Mutating an antibody Fv against 7,8-dihydroneopterin aldolase

The target is 7,8-dihydroneopterin aldolase, a folate biosynthesis enzyme, from Actinomycetota. Nothing here has been assayed: all structures and effects on binding are a model's predictions.

Target sequence: MAVTQPSNSDCIQLRGLRVVCVVGVLPEERERAQPLELDIDIYSDLSAAGDSDDLQDTVDYGSVAQTIEEICLEAKVQLLERLAQLVAERLLELDGVSTVEVTVKKIRPPVPSDLNFSAVRVTRHRQRT

Starting Fv: VH: QVHLVQSGAEVKKPGASVKVSCKASGYDFDDYAVHWVRQAPGQRLEWMGWIYPGYNHTRYSQKFQDRVTITRDTSASTAYMELSSLRSEDTAVYYCALEDIYSPSYSLDIWGQGTMVTVSS VL: DIVMTQSPDSLAVSLGERATINCKSSQNLLFSGYKKNYLAWYQQKPGQPPKLLFYWASTRASGVPDRFSGSGSGTDFTLTISSLQAEDVAVYYCHQNLKLPSTFGGGTKVEIK

In silico complex, binder last:
């Protein structure tokens, strides 16, 4: 049964979450951690929390940040696409979350070009049963 | 602008441990990895290990892996290196040095003043 | 481990003359992504910590005088002091920071002849 969203735009935003972890395909990247920056949108009906003023009725963004940091540390992935997917899948397990958008930025992209960052952005939706 | 101050000289007996501190000022401590490098009298510099910010990612030279512990306390802007089971060969000056983790150079351009550790029976 | 070999072990040079220090690595120091050689040079005076002179083999660190130059690629690198001055008396170390453990050369002591 599909979950009906009262507001399609309600979301909890995390912006500029900095995590230092191992990621990348290059041998040099496999040996050293590097800085990443994540932006997260968690789509969930926020009306209950708005009515109750109760933390139990919303998503705890402090716990979300810690969970993301743990995933980044443990995953040691090669591709930003894989890391973004792992983060999104974990956040979709939270009660009331319908959609997650995850951006992962490599702040120090290992290319000769003068880039500010390279990044991927994924959007993932809760599967219906 | 970044300045590092290390703890004072130490004299130890074989088998003891030493813990050297490295306090940083004038910067955001979380922008830097801390490296520990030692130099025995008249010898080359020898890298011991590093600790990166965040989840305190550590890597140690295999030579020291069983005896060295590197930690950091972000609230105090201080890193620590502890070397256990000291031997006379561990007599050296111990340096902390900073790597800007946002720089692709990996270079160590900010160094502490060094801490002399003397191990004698 | 990458072995760093410096030559000579010591070097006596008259004031105003050229000093040349060589460094060889046992492995190629090119970082494939950045296309840079991860070789650094440090100057160390008695009782002082090392001071960074060059990184990426030839990129000058802030405050390093123009008489110093770094060159080389792959496994062979050179530090040159074009006109030696009294304050340049020191031990010079090359350092690779591409592979862990990072490793230093044995040093080259530069003295005035």
């Amino acid at each position: 049964m599909a979950v009906t969203q009262p507001s399609n735009s309600d979301c909890i935003q995390l912006r500029g979450l900095r995590v230092v972890c191992v990621v990348g395909v290059l041998p040099e990247e496999r040996e050293r951690a590097q800085p990443l920056e994540l932006d997260i949108d968690i789509y969930s009906d926020l009306s209950a929390a708005g009515d109750s003023d109760d933390l139990q009725d919303t998503v705890d963004y402090g716990s979300v940040a810690q969970t993301i940091e743990e995933i980044c540390l443990e995953a040691k992935v090669q591709l930003l696409e894989r890391l973004a997917q792992l983060v999104a899948e974990r956040l979709l397990e939270l009660d009331g979350v319908s959609t997650v958008e995850v951006t992962v930025k490599k702040i120090r992209p290992p290319v000769p070009s003068d880039l500010n960052f390279s990044a991927v952005r994924v959007t993932r939706h809760r599967q219906r049963t | 602008q970044v300045h590092l101050v290390q703890s004072g000289a130490e004299v130890k007996k074989p088998g003891a441990s030493v813990k050297v501190s490295c306090k940083a000022s004038g910067y955001d401590f979380d922008d830097y990895a801390v490296h520990w490098v030692r130099q025995a009298p008249g010898q080359r510099l020898e890298w011991m290990g590093w600790i990166y910010p965040g989840y305190n990612h550590t890597r140690y030279s295999q030579k020291f892996q069983d005896r060295v512990t590197i930690t950091r306390d972000t609230s105090a802007s201080t890193a620590y290196m502890e070397l256990s089971s000291l031997r006379s060969e561990d007599t050296a000056v111990y340096y902390c040095a900073l790597e800007d983790i946002y720089s692709p150079s990996y270079s160590l351009d900010i160094w502490g003043q060094g801490t002399m550790v003397t191990v004698s029976s | 481990d990458i072995v760093m070999t410096q030559s000579p072990d010591s070097l006596a040079v008259s004031l105003g003359e050229r000093a040349t220090i060589n460094c060889k690595s046992s492995q190629n120091l090119l970082f494939s992504g950045y296309k840079k050689n991860y070789l650094a040079w440090y100057q160390q005076k008695p009782g002082q910590p090392p001071k960074l002179l060059f990184y990426w083999a030839s990129t000058r660190a802030s405050g390093v005088p123009d008489r110093f130059s770094g060159s080389g690629s792959g496994t062979d690198f050179t530090l040159t002091i074009s006109s030696l001055q009294a304050e340049d008396v020191a031990v010079y170390y090359c350092h690779q920071n591409l592979k862990l453990p990072s490793t230093f050369g044995g040093g080259t002591k530069v003295e005035i002849k």

Binder residues carry H: (heavy) or L: (light), and target residues have no prefix. Numbering is sequential along each chain.

Initially, H:D31 and H:E99 form salt bridges with R18 and R32, respectively. CDR-H2 lies against V20, A33 and the helix bearing E69 and L73, while H:Y102 in CDR-H3 contacts R18, P35 and I107. The light chain meets E28, E31, R32 and the loop from R108 to P112.

1. H:S103R + H:Y106E + L:Y34W is predicted to impair binding severely. The mutations replace a CDR-H3 ring resting on R32 and enlarge the CDR-L1 ring against P109 and P110. Either could disturb packing, but no reliable pose emerges.

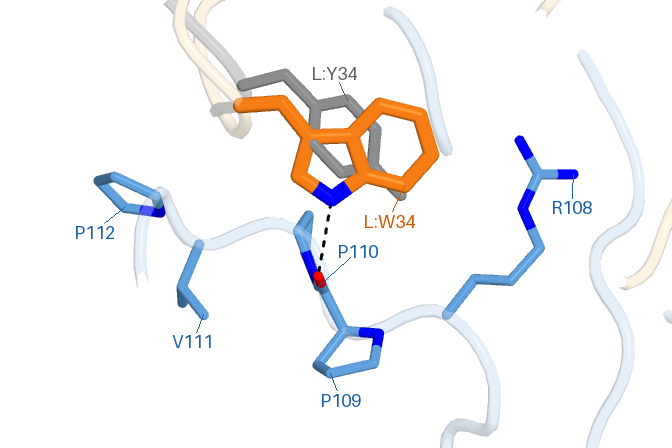
L:Y34W beside R108 to P112, with the old side chain gray, the new one orange and target residues blue. Each close-up shows one of several predicted models, with close polar atoms joined by dashes; a bond that most other predictions lack is treated as absent in the text.

2. H:Y52S + H:Y102N + L:F31W scores far below the starting design. Small polar groups replace two packing tyrosines, and a bulkier ring replaces the one on E28 and P110. Lost packing is plausible, although the mutant's placement is uncertain.

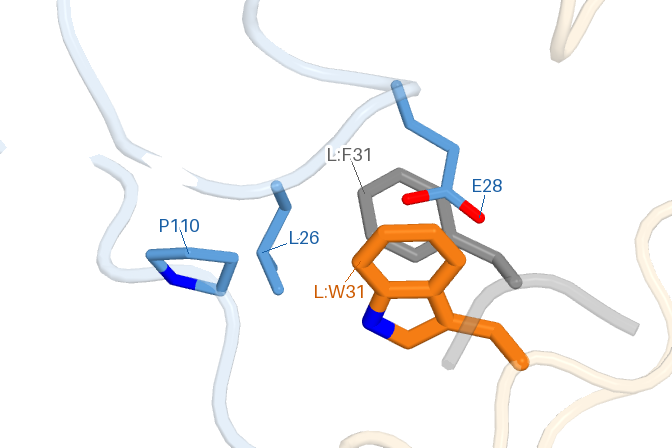
L:F31W near L26, E28 and P110, with the mutant overlaid on the earlier pose.

3. H:H57Y + H:Y102D + L:G33L is strongly disfavored by the calculation. No dependable complex forms. Aspartate might attract R18, but can hardly cover P35 and I107 as tyrosine does, and the histidine bonding to the V20 backbone is also removed.

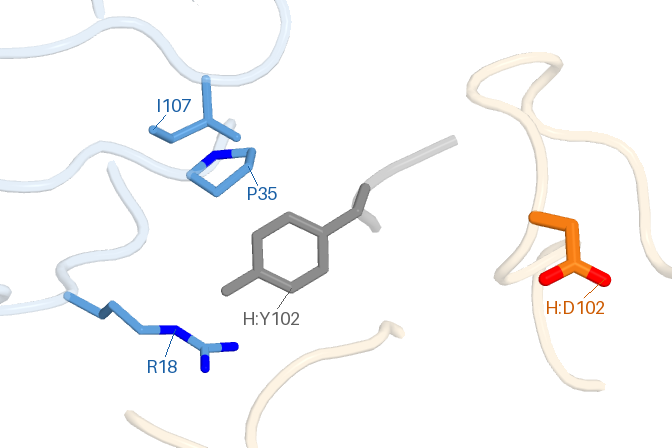
H:Y102D near R18, P35 and I107, superimposed on the earlier pose.

4. H:Y52M is predicted to improve binding and gives the best design so far. In CDR-H2, methionine keeps the contact with A33 but leaves V20. Nearby, H:Y55 releases Q66 and E69, and H:R59 gains a salt bridge with E31. The flexible side chain may let the loop settle differently.

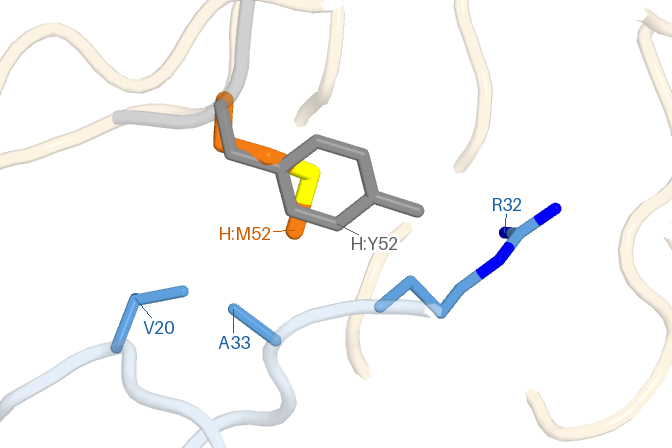
H:Y52M beside V20, R32 and A33.

5. H:D31T + H:Y102E + H:S103T + L:N97T brings a large predicted loss. R18 is deprived of both its CDR-H1 aspartate and its CDR-H3 ring. Glutamate may compensate poorly, though there is no trustworthy pose to examine.

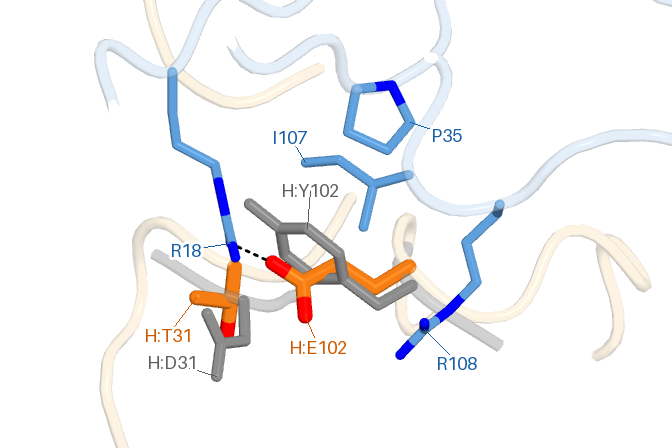
H:Y102E and H:D31T with R18, P35, I107 and R108.

6. L:Y34H is predicted to weaken binding greatly. The CDR-L1 tyrosine hydrogen-bonds to the backbones of R108 and P109, whereas the shorter histidine only lies against P110 to P112. H:P104 leaves R108 and L:L100 loses its bond to E31. New CDR-H3 bonds to R108 apparently cannot offset these losses.

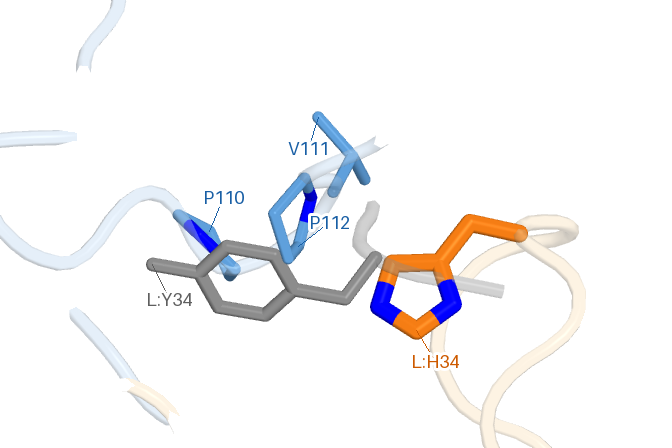
L:Y34H near P110, V111 and P112, with the old binder overlaid on the new pose.

7. H:D30S + H:D31S + L:G33S + L:K35Y scores far below the best design so far. None of the serines holds a stable contact, and the new tyrosine only grazes P112. Losing the H:D31 salt bridge to R18 probably contributes, as may the loosened grip of L:Y34 on R108 and P109.

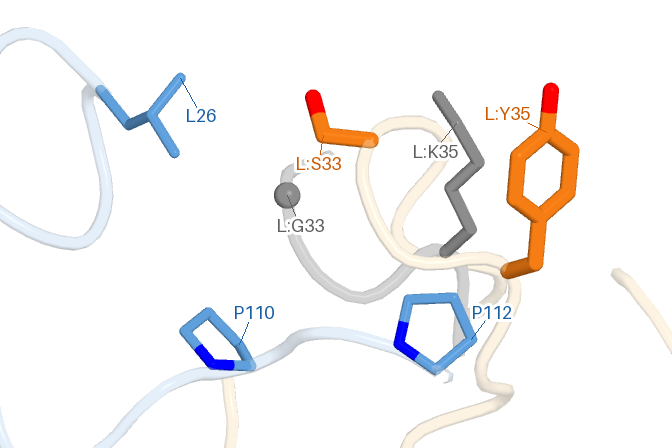
L:G33S and L:K35Y with L26, P110 and P112.

8. H:Y55N + H:S103K + L:Y34A is favored by the calculation and is carried forward. The asparagine trades contact with L73 for V19, E69 and a hydrogen bond to the V20 backbone. R108 gains a bond to the H:K103 backbone and a salt bridge with H:E99. These gains may outweigh the vanished L:Y34 bonds, but no mutation can be credited alone.

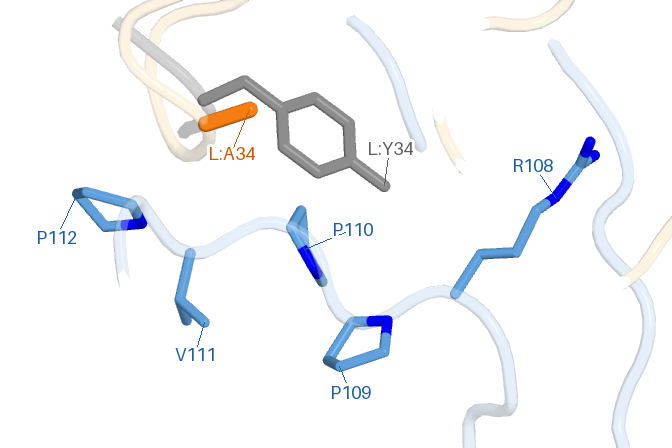
L:Y34A beside R108 to P112.

9. For H:D100E + H:I101N + L:L98I, the predicted loss is large. In CDR-H3, H:I101 had nestled against R18, P35 and I107, and a polar amide probably suits that packing poorly. The model cannot place the mutant reliably.

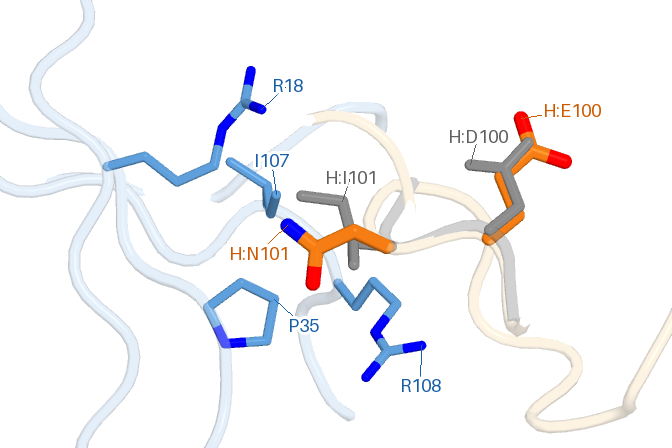
H:I101N and H:D100E near R18, P35, I107 and R108, overlaid on the earlier pose.

10. H:D30P + L:F31M + L:G33S + L:A34G is predicted to impair binding sharply. Proline keeps the backbone bond to R18, methionine still touches E28 and P110, and serine adds contacts with L26 and P110. The contacts do not explain the loss.

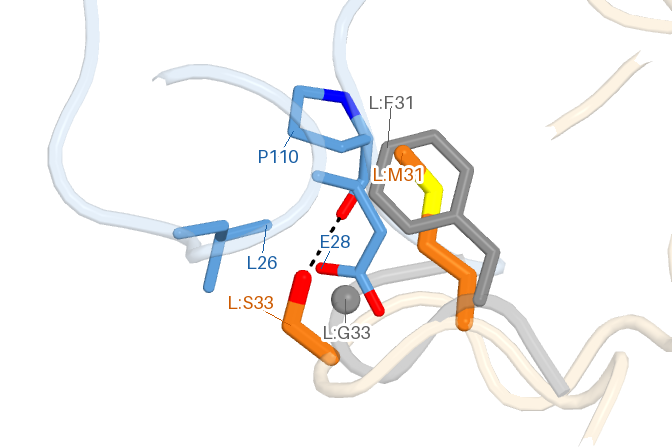
L:F31M and L:G33S with L26, E28 and P110.

11. H:Y102H + H:Y106T + L:L98I + L:K99R is heavily disfavored. The CDR-L3 mutations are conservative, but CDR-H3 gives up tyrosines covering R18, I107, R32 and R108. That seems the likelier cost, though the pose is unresolved.

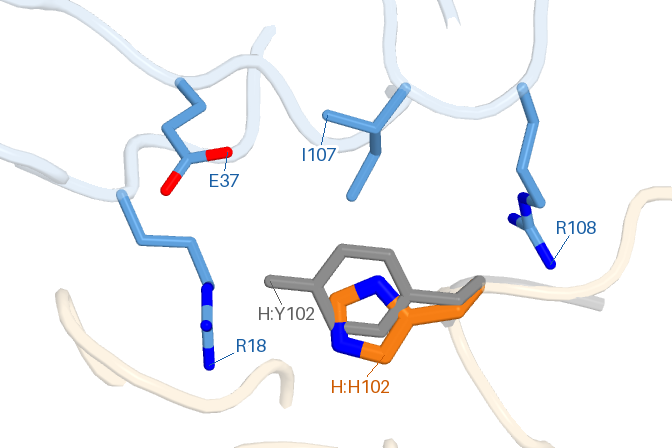
H:Y102H near R18, E37, I107 and R108, placed on the earlier pose.

12. L:S32Y scores below the best design so far. This CDR-L1 position bonds to E28 through its backbone with either side chain, so the contacts offer no clear reason.

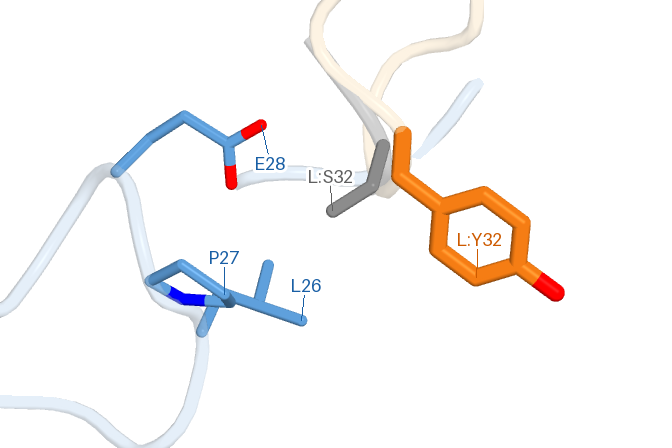
L:S32Y beside L26, P27 and E28.

13. H:Y102I + L:L30P + L:F31L gives a steep predicted loss. Isoleucine cannot reproduce the tyrosine's hydrogen bond to R18, leucine offers E28 and P110 less surface, and proline may distort CDR-L1. Without a credible pose, these remain possibilities.

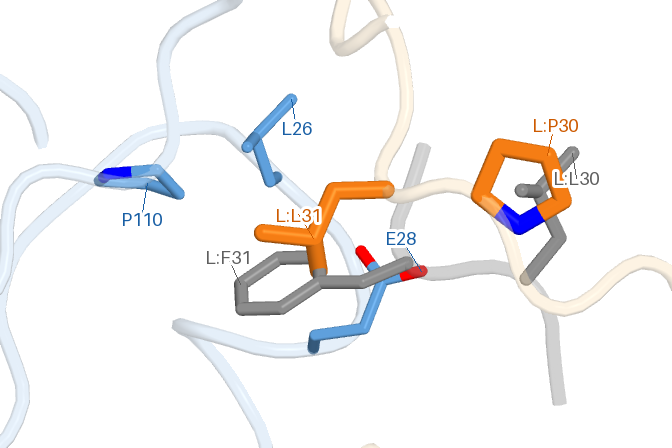
L:F31L and L:L30P with L26, E28 and P110.

14. L:K35Y + L:N97Y + L:K99F is predicted to weaken binding drastically. The original residues engage P112, R32 and E31, respectively, whereas none of the aromatics finds a lasting partner. The Fv shifts and CDR-H1 loses its bonds to R18, suggesting that the added bulk fits poorly.

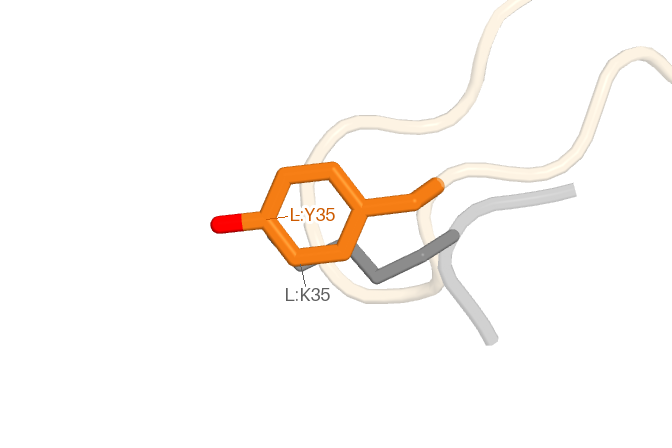
L:K35Y, with the old binder overlaid on the new pose and no target residue near enough to draw.

15. H:W50Q + H:K103F + L:F31H + L:A34H yields a predicted gain and is kept. L:H31 rests on E28, while the other new residues only brush the target. H:D100 and H:P104 engage R108 and H:M52 reaches P35, although H:E99 loses its salt bridge with R32. The benefit may therefore be indirect. Histidine at L:34, strongly disfavored in mutant 6, here replaces alanine, so there are no tyrosine bonds to lose.

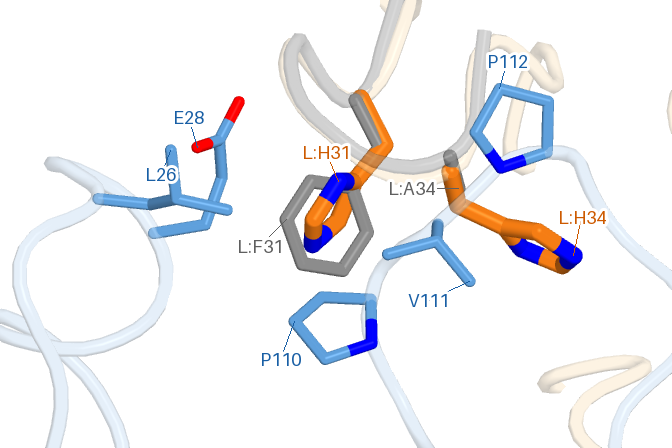
L:F31H and L:A34H with L26, E28 and P110 to P112.

16. H:N55I + H:Y102H + H:Y106L scores far below the best design so far. Isoleucine lies on E69 and L73, giving up the V20 backbone bond. Histidine loses the tyrosine's bonds to R18 and E37, and leucine touches R108 but not R32. All three may contribute.

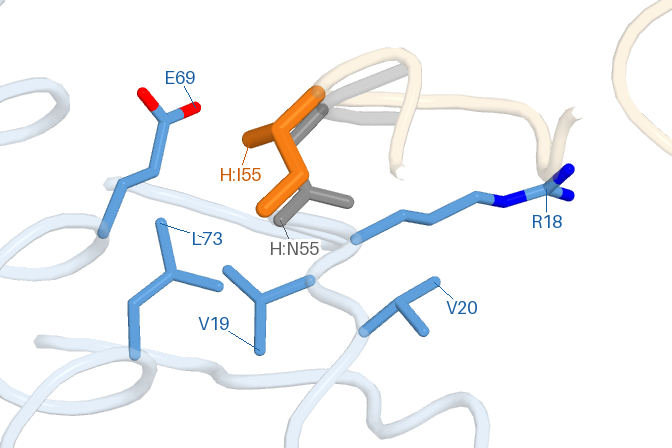
H:N55I with R18, V19, V20, E69 and L73.

Mutant 15 is the best overall, scoring far above the start with a confidently predicted interface. It carries H:W50Q + H:Y52M + H:Y55N + H:S103F + L:F31H + L:Y34H.

Final Fv: VH: QVHLVQSGAEVKKPGASVKVSCKASGYDFDDYAVHWVRQAPGQRLEWMGQIMPGNNHTRYSQKFQDRVTITRDTSASTAYMELSSLRSEDTAVYYCALEDIYFPSYSLDIWGQGTMVTVSS VL: DIVMTQSPDSLAVSLGERATINCKSSQNLLHSGHKKNYLAWYQQKPGQPPKLLFYWASTRASGVPDRFSGSGSGTDFTLTISSLQAEDVAVYYCHQNLKLPSTFGGGTKVEIK

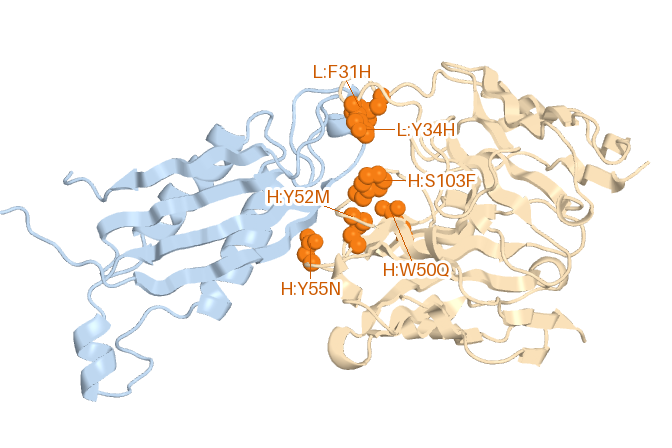
The final complex, with the target pale blue, the binder pale orange and side chains that differ from the start as orange spheres.

The predictions favor a binder that surrounds three target arginines with acids, backbone groups and rings. R18 pairs with H:D31 and H:Y102. R108 meets H:E99, the backbones of H:D100 and H:I101, and the rings of H:P104 and H:Y106. R32 is held by H:Y106 and CDR-L3, including the polar L:N97. Around these, the favored design places hydrophobic H:I101 on I107, flexible H:M52 and hydrogen-bonding H:N55 at V20, small L:S32 at E28, and L:K35 on P112.

The calculations argue against removing the H:D31 charge, putting tyrosine at L:32, or filling L:35, L:97 and L:99 with aromatics together. Every mutant lacking H:Y102 or H:Y106 shows a large predicted loss, although neither is mutated alone. At L:34, the favored side chain appears to depend on the rest of the interface.